Student: The target is the proline dehydrogenase transcriptional activator of Rhodobacter capsulatus, with this sequence: MTDLIDATDRRILHELCANARIPVTELARKVGLSKTPVAARIRAMEEMGLITGYRAMLSPIRLGLIHVTYVEVRLNDTRQKALEQFNAAVREIPEVEECYMIAGGFDYLLKVRSHDIAEYRKIMGEKLSALPHVAATSSYVAMEAVVEQNSPSL

The starting design is a 94-residue minibinder: GRPFRIEVTPDGNLVLTLTLSSGNENRIIFPGRAYGRRFTEEELEEILRNISSEEFKKALRILESDEAESLSDEELIDLMWIVAEAIFEYLKSQ

A model of the two together, with the target as the first chain:
């Protein structure tokens, strides 16, 4: 694993995780290289799939998207085709921020984000209720976001 | 029977349960530990009594009546979440 990238690559990655818009001149200075080898190293990490992309990080608080509900879902049919149908349907619901198939007492755990409970109510009634093969749901409203991390950090 | 119930579990959680026409269950959980307590039946009665919202009162009356047996799954889900929203806002304001 570590043979794919070296210490300099790791330092570049750390800086990009902190600020993907860092000027290349400042990044180069911080890692002790000129701009050309830094650009080459970044391109290599993108090509191997270590850097999967760059995105704006948005504030849920500033956007008013502060309501999060976690939903445990149990299906009445867990054969491969039923799972594929559920997976396809849930991917079409943009308010579903995360969806994991769980090895446990229920089949899926969803994280659903909205502006408030009233909006979540509409999402539940119109979109989540339409998901195929659902036998039961249990909804837990999140009281506070203590830590939210959307990607690994080095 | 009626498709909706609201209860306190032995573990002290407040739970709304809706049984849909398919027999599938839809639940909303208010964990007592999240509110620093174990909910009791007396606390449930107090919560329901102290919520003054007319929307809440109407929704709960319908859900606890025979009328609920004739409603669609979508209508029942909507009413249950109206009740849940009022409970959540009440507990948050305490």
């Amino acid at each position: 694993m570590t043979d794919l990238i070296d210490a300099t690559d790791r330092r570049i990655l750390h800086e990009l995780c902190a600020n993907a818009r860092i000027p290349v001149t400042e990044l180069a200075r911080k890692v002790g290289l000129s701009k050309t080898p830094v650009a080459a190293r970044i391109r290599a990490m993108e090509e191997m799939g270590l850097i999967t992309g760059y995105r704006a990080m948005l504030s849920p608080i500033r956007l008013g998207l502060i309501h999060v509900t976690y939903v445990e879902v149990r299906l009445n049919d867990t054969r491969q085709k039923a799972l594929e149908q559920f997976n396809a349907a849930v991917r079409e619901i943009p308010e579903v921020e995360e969806c994991y198939m769980i090895a446990g007492g229920f089949d899926y755990l969803l994280k659903v984000r909205s502006h408030d409970i009233a909006e979540y109510r509409k999402i539940m009634g119109e979109k989540l209720s339409a998901l195929p093969h659902v036998a039961a749901t249990s909804s837990y409203v999140a009281m506070e976001a203590v830590v939210e991390q959307n990607s690994p950090s080095l | 029977g009626r498709p909706f119930r609201i209860e306190v579990t032995p573990d002290g959680n407040l739970v709304l349960t809706l049984t849909l026409s398919s027999g599938n269950e839809n639940r909303i959980i208010f964990p007592g530990r999240a509110y620093g307590r174990r909910f009791t039946e007396e606390e449930l009665e107090e919560i329901l009594r102290n919520i003054s919202s007319e929307e809440f009162k109407k929704a709960l009356r319908i859900l606890e009546s025979d009328e609920a047996e004739s409603l669609s799954d979508e209508e029942l889900i909507d009413l249950m979440w109206i009740v849940a929203e009022a409970i959540f806002e009440y507990l948050k304001s305490q």

Where does it sit?

Tutor: Its third strand pairs with the target's strand at A135, T137 and S139, while its fourth helix lies against the target's helical I117, Y120, R121 and M124. These structures are computer models, and every outcome is predicted from them rather than measured.

Student: What happens with E69Y+F88E? The binder's E69 has no steady target contact, while F88 rests against the target's I117 and V141.

Tutor: The mutant is predicted to weaken binding, so the starting design remains the template, the best so far. No reliable pose emerges, and the two replacements can't be separated here.

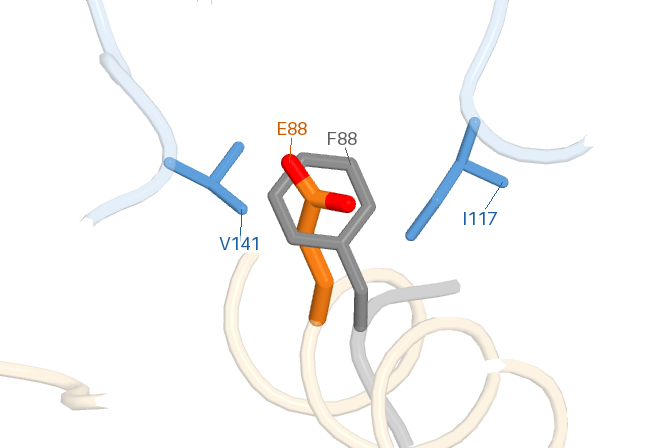
F88E beside target I117 and V141, with the old side chain gray, the new one orange and target residues blue. These views use one predicted model apiece and draw its polar contacts as dashes; the text goes by what most predictions agree on, which may be fewer bonds.

Student: And E45R+L71A+F88E? Of these binder positions, only F88 steadily touches the target.

Tutor: The modelled interaction gets weaker, again with no trustworthy placement. Suspicion falls on the shared F88E, though it isn't isolated.

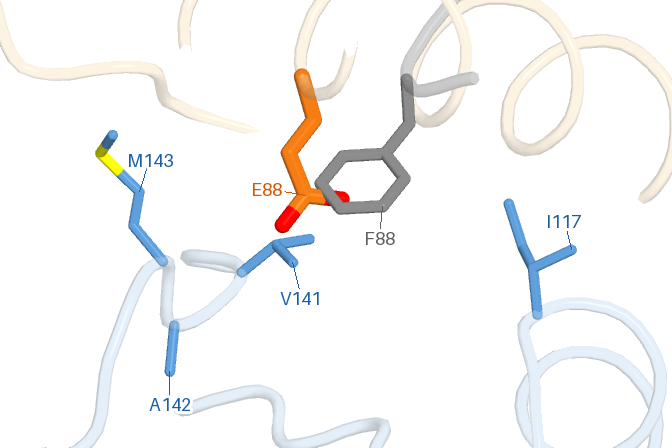
F88E with target I117, V141, A142 and M143.

Student: N13D+D66E+F88Y changes two residues without steady contacts, plus that same phenylalanine. How does it fare?

Tutor: Predicted binding is about the same, and the template stays. Y88 keeps the contact with target V141, though not I117, suggesting that another aromatic ring is tolerated.

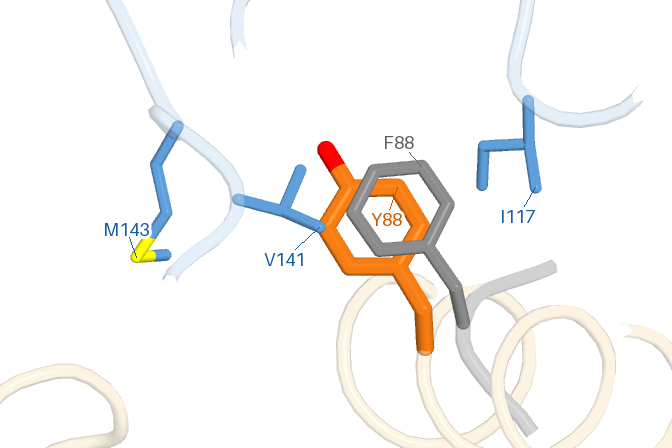
F88Y with target I117, V141 and M143.

Student: What about N26Y+W81F+I82A? Binder N26 hydrogen-bonds to target T137, W81 nestles among target I117, Y120, R121, M124 and S139, and I82 leans on R121.

Tutor: Together they are predicted to weaken binding and are dropped. Three interface residues change at once, and without a dependable pose I can't single one out.

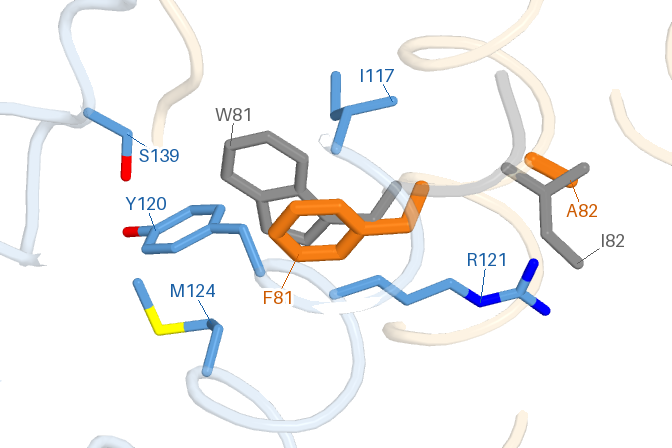
W81F+I82A with target I117, Y120, R121, M124 and S139.

Student: How does R27L+W81F do? Besides the tryptophan, it replaces binder R27, whose backbone pairs with target T137 and S139.

Tutor: The modelled interaction gets weaker, so the template stands. The binder's placement is uncertain, leaving no contacts to show whether one replacement or the combination is responsible.

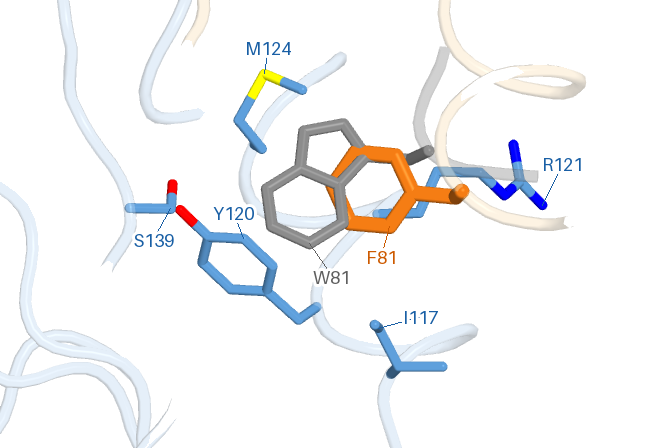
W81F with target I117, Y120, R121, M124 and S139.

Student: In the binder's helix, I82 touches target R121, and E85 touches target I117 and A118. What does I82D+E85L do?

Tutor: It leaves predicted binding essentially unchanged and isn't kept. D82 forms a salt bridge with R121, but binder D78 loses its own, and L85 only grazes I117. The gains and losses may cancel.

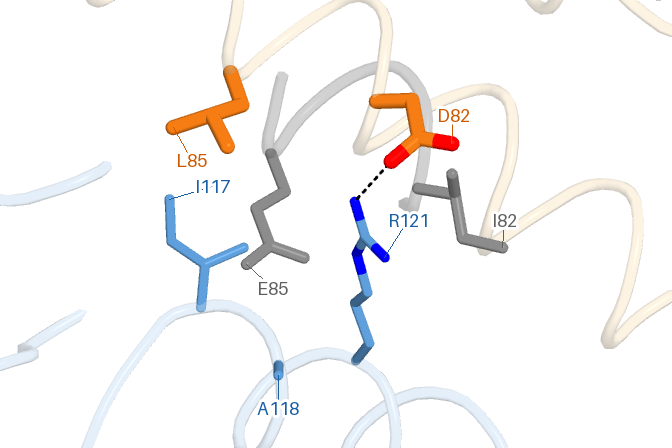
I82D+E85L with target I117, A118 and R121.

Student: What does F88E do alone, replacing the ring against target I117 and V141?

Tutor: It is predicted to weaken binding and is set aside. No convincing pose remains, probably because a charged carboxylate suits those hydrophobic side chains poorly, whereas phenylalanine and tyrosine offer a broad nonpolar face. This could account for both earlier mutants containing it.

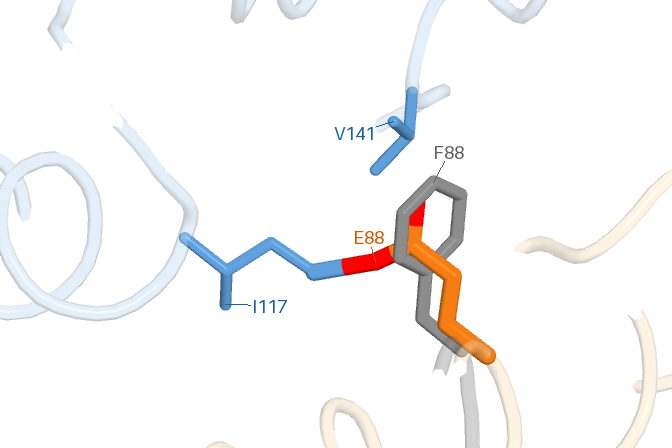
F88E with target I117 and V141.

Student: And N24V+E55K? Binder N24 hydrogen-bonds to the backbone of target V134 and touches A135, while binder E55 makes a salt bridge with target R121.

Tutor: The modelled interaction gets stronger, and this mutant becomes the template. V24 sits against V134, K55 has no steady contact, and binder N26 now touches target M124 and hydrogen-bonds to S129. A better-seated strand may outweigh the lost salt bridge, but neither replacement can take the credit alone.

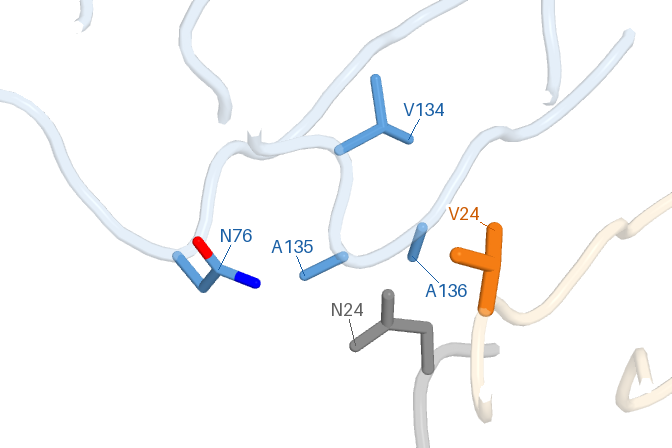
N24V with target N76, V134, A135 and A136.

Student: With binder V24 against target V134, what comes of V24T?

Tutor: Predicted binding holds about level, so valine stays. Threonine, similar in shape but carrying a hydroxyl, touches V134 and A135 and restores the hydrogen bond to V134's backbone. Meanwhile binder N26 loses its new contacts and D78 its salt bridge, perhaps offsetting that gain.

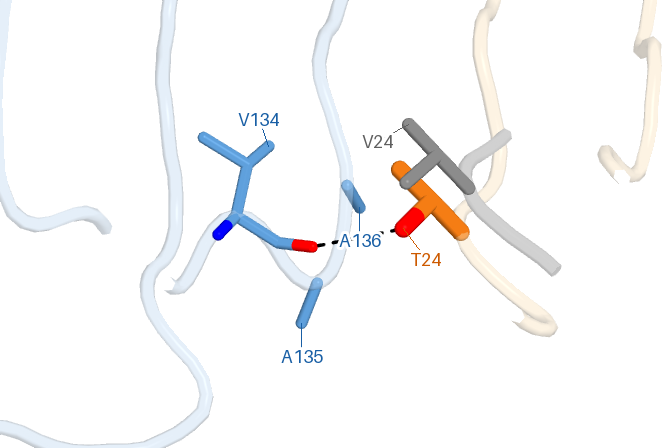
V24T with target V134, A135 and A136.

Student: What about K58E+F88E on this template? Binder K58 has no steady partner, and F88 is the ring by the target's hydrophobic patch.

Tutor: The pair is predicted to weaken binding and is discarded. E58 finds no partner either, and E88 only brushes target I117. Binder E85 gains a salt bridge to target R121 as D78 loses one. The missing ring is the likeliest cause, given F88E's result alone.

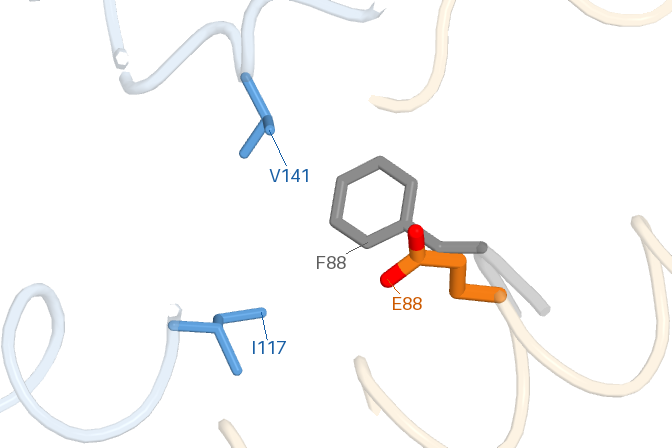
F88E with target I117 and V141.

Student: How about E25K+I29V+D78E? Binder E25 pairs its backbone with target A135 and T137. I29 pairs with S139 and touches S138 and Y140, and D78 makes a salt bridge with R121.

Tutor: This combination is predicted to strengthen binding, and all three replacements enter the template. The backbone pairing survives, as it can when only side chains change. K25 adds contact with target A136, V29 still touches Y140, and E78 lies against R121 without the salt bridge. Lysine's long hydrocarbon stem may provide useful packing, although its contribution isn't isolated.

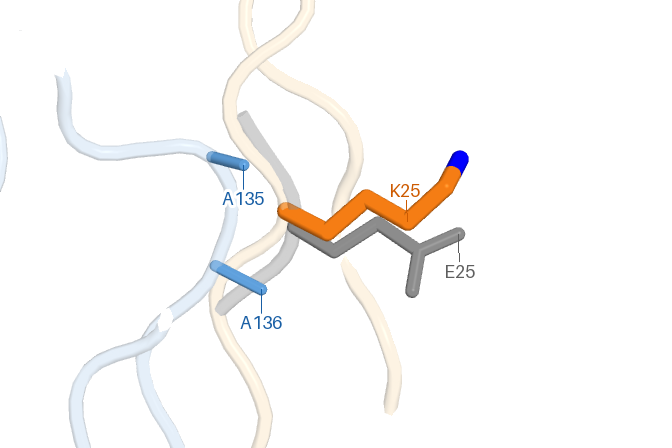
E25K with target A135 and A136.

Student: What does K58E do by itself, at a binder position with no steady target contact?

Tutor: The modelled interaction hardly changes, and the template keeps K58. E58 makes no lasting contact, while binder E78 gains a salt bridge to target R121 and F88 loses touch with V141. This supports F88E as the harmful half of the earlier pair.

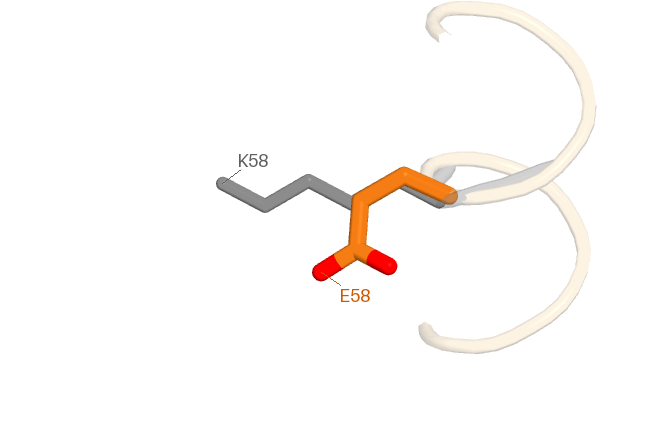
K58E, with no target residue close enough to be drawn.

Student: And K25I+V29I+P31A? Binder K25 touches target A136, while V29 and P31 both meet target Y140.

Tutor: The modelled interaction gets weaker, so none is kept. I25 and I29 preserve their predecessors' contacts, but A31 no longer reaches Y140, and binder N26 loses target M124 and S129. Losing proline's ring against the tyrosine is a plausible cause, though the other replacements may contribute.

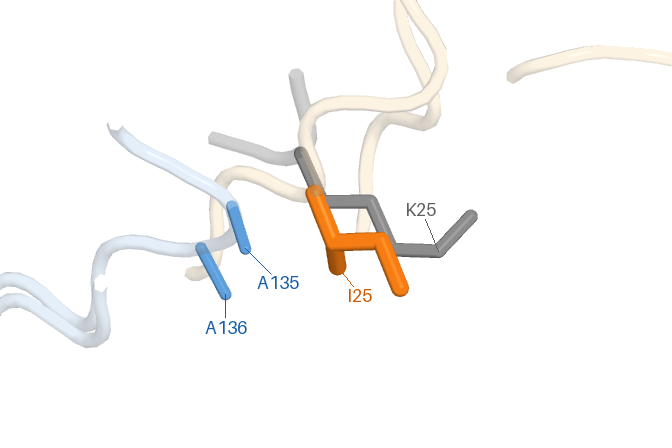
K25I with target A135 and A136.

Student: What about W81F alone? In this template, binder W81 contacts target I117, Y120, R121 and M124.

Tutor: It is predicted to strengthen binding and joins the template. F81 touches the same residues, binder I77 gains contact with M124, and K25 loses target A136. The smaller ring may let the helix settle more snugly. The earlier mutants containing W81F may therefore have suffered from their other replacements, or from a different template.

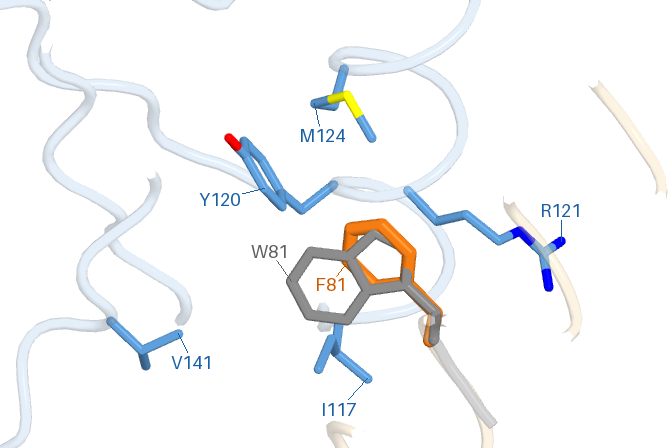
W81F with target I117, Y120, R121, M124 and V141.

Student: Which design comes out best overall?

Tutor: The one carrying N24V+E25K+I29V+E55K+D78E+W81F: GRPFRIEVTPDGNLVLTLTLSSGVKNRIVFPGRAYGRRFTEEELEEILRNISSEKFKKALRILESDEAESLSDEELIELMFIVAEAIFEYLKSQ

Its predicted binding is far stronger than the starting design's, although the modelled interface is only moderately confident.

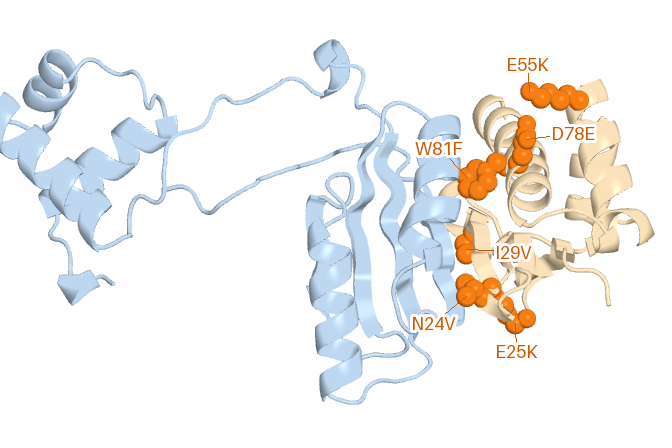
The whole final complex, with the target pale blue, the binder pale orange and side chains that differ from the start as orange spheres.

Student: So what does this target want from a binder?

Tutor: The predictions favor a paired strand beside a helix bearing aromatic side chains. Binder positions 25, 27 and 29 supply backbone hydrogen bonds to target A135, T137 and S139, with lysine, arginine and valine there in the best design. Around them, valine or threonine suits position 24 against target V134, and asparagine at 26 can hydrogen-bond to target S129 and T137. Binder V29 and P31 offer compact nonpolar surfaces to target Y140, while binder Y35 meets M143.

On the helix, the predictions favor phenylalanine over tryptophan at 81, among target I117, Y120, R121 and M124, with binder I77 alongside. Position 88 does well with phenylalanine or tyrosine against target V141. Salt bridges to R121 appear dispensable, since the best design has none. Glutamate at 88 is the clearest thing to avoid, and replacing N26, R27 or P31 deserves caution, though that evidence comes only from combined replacements.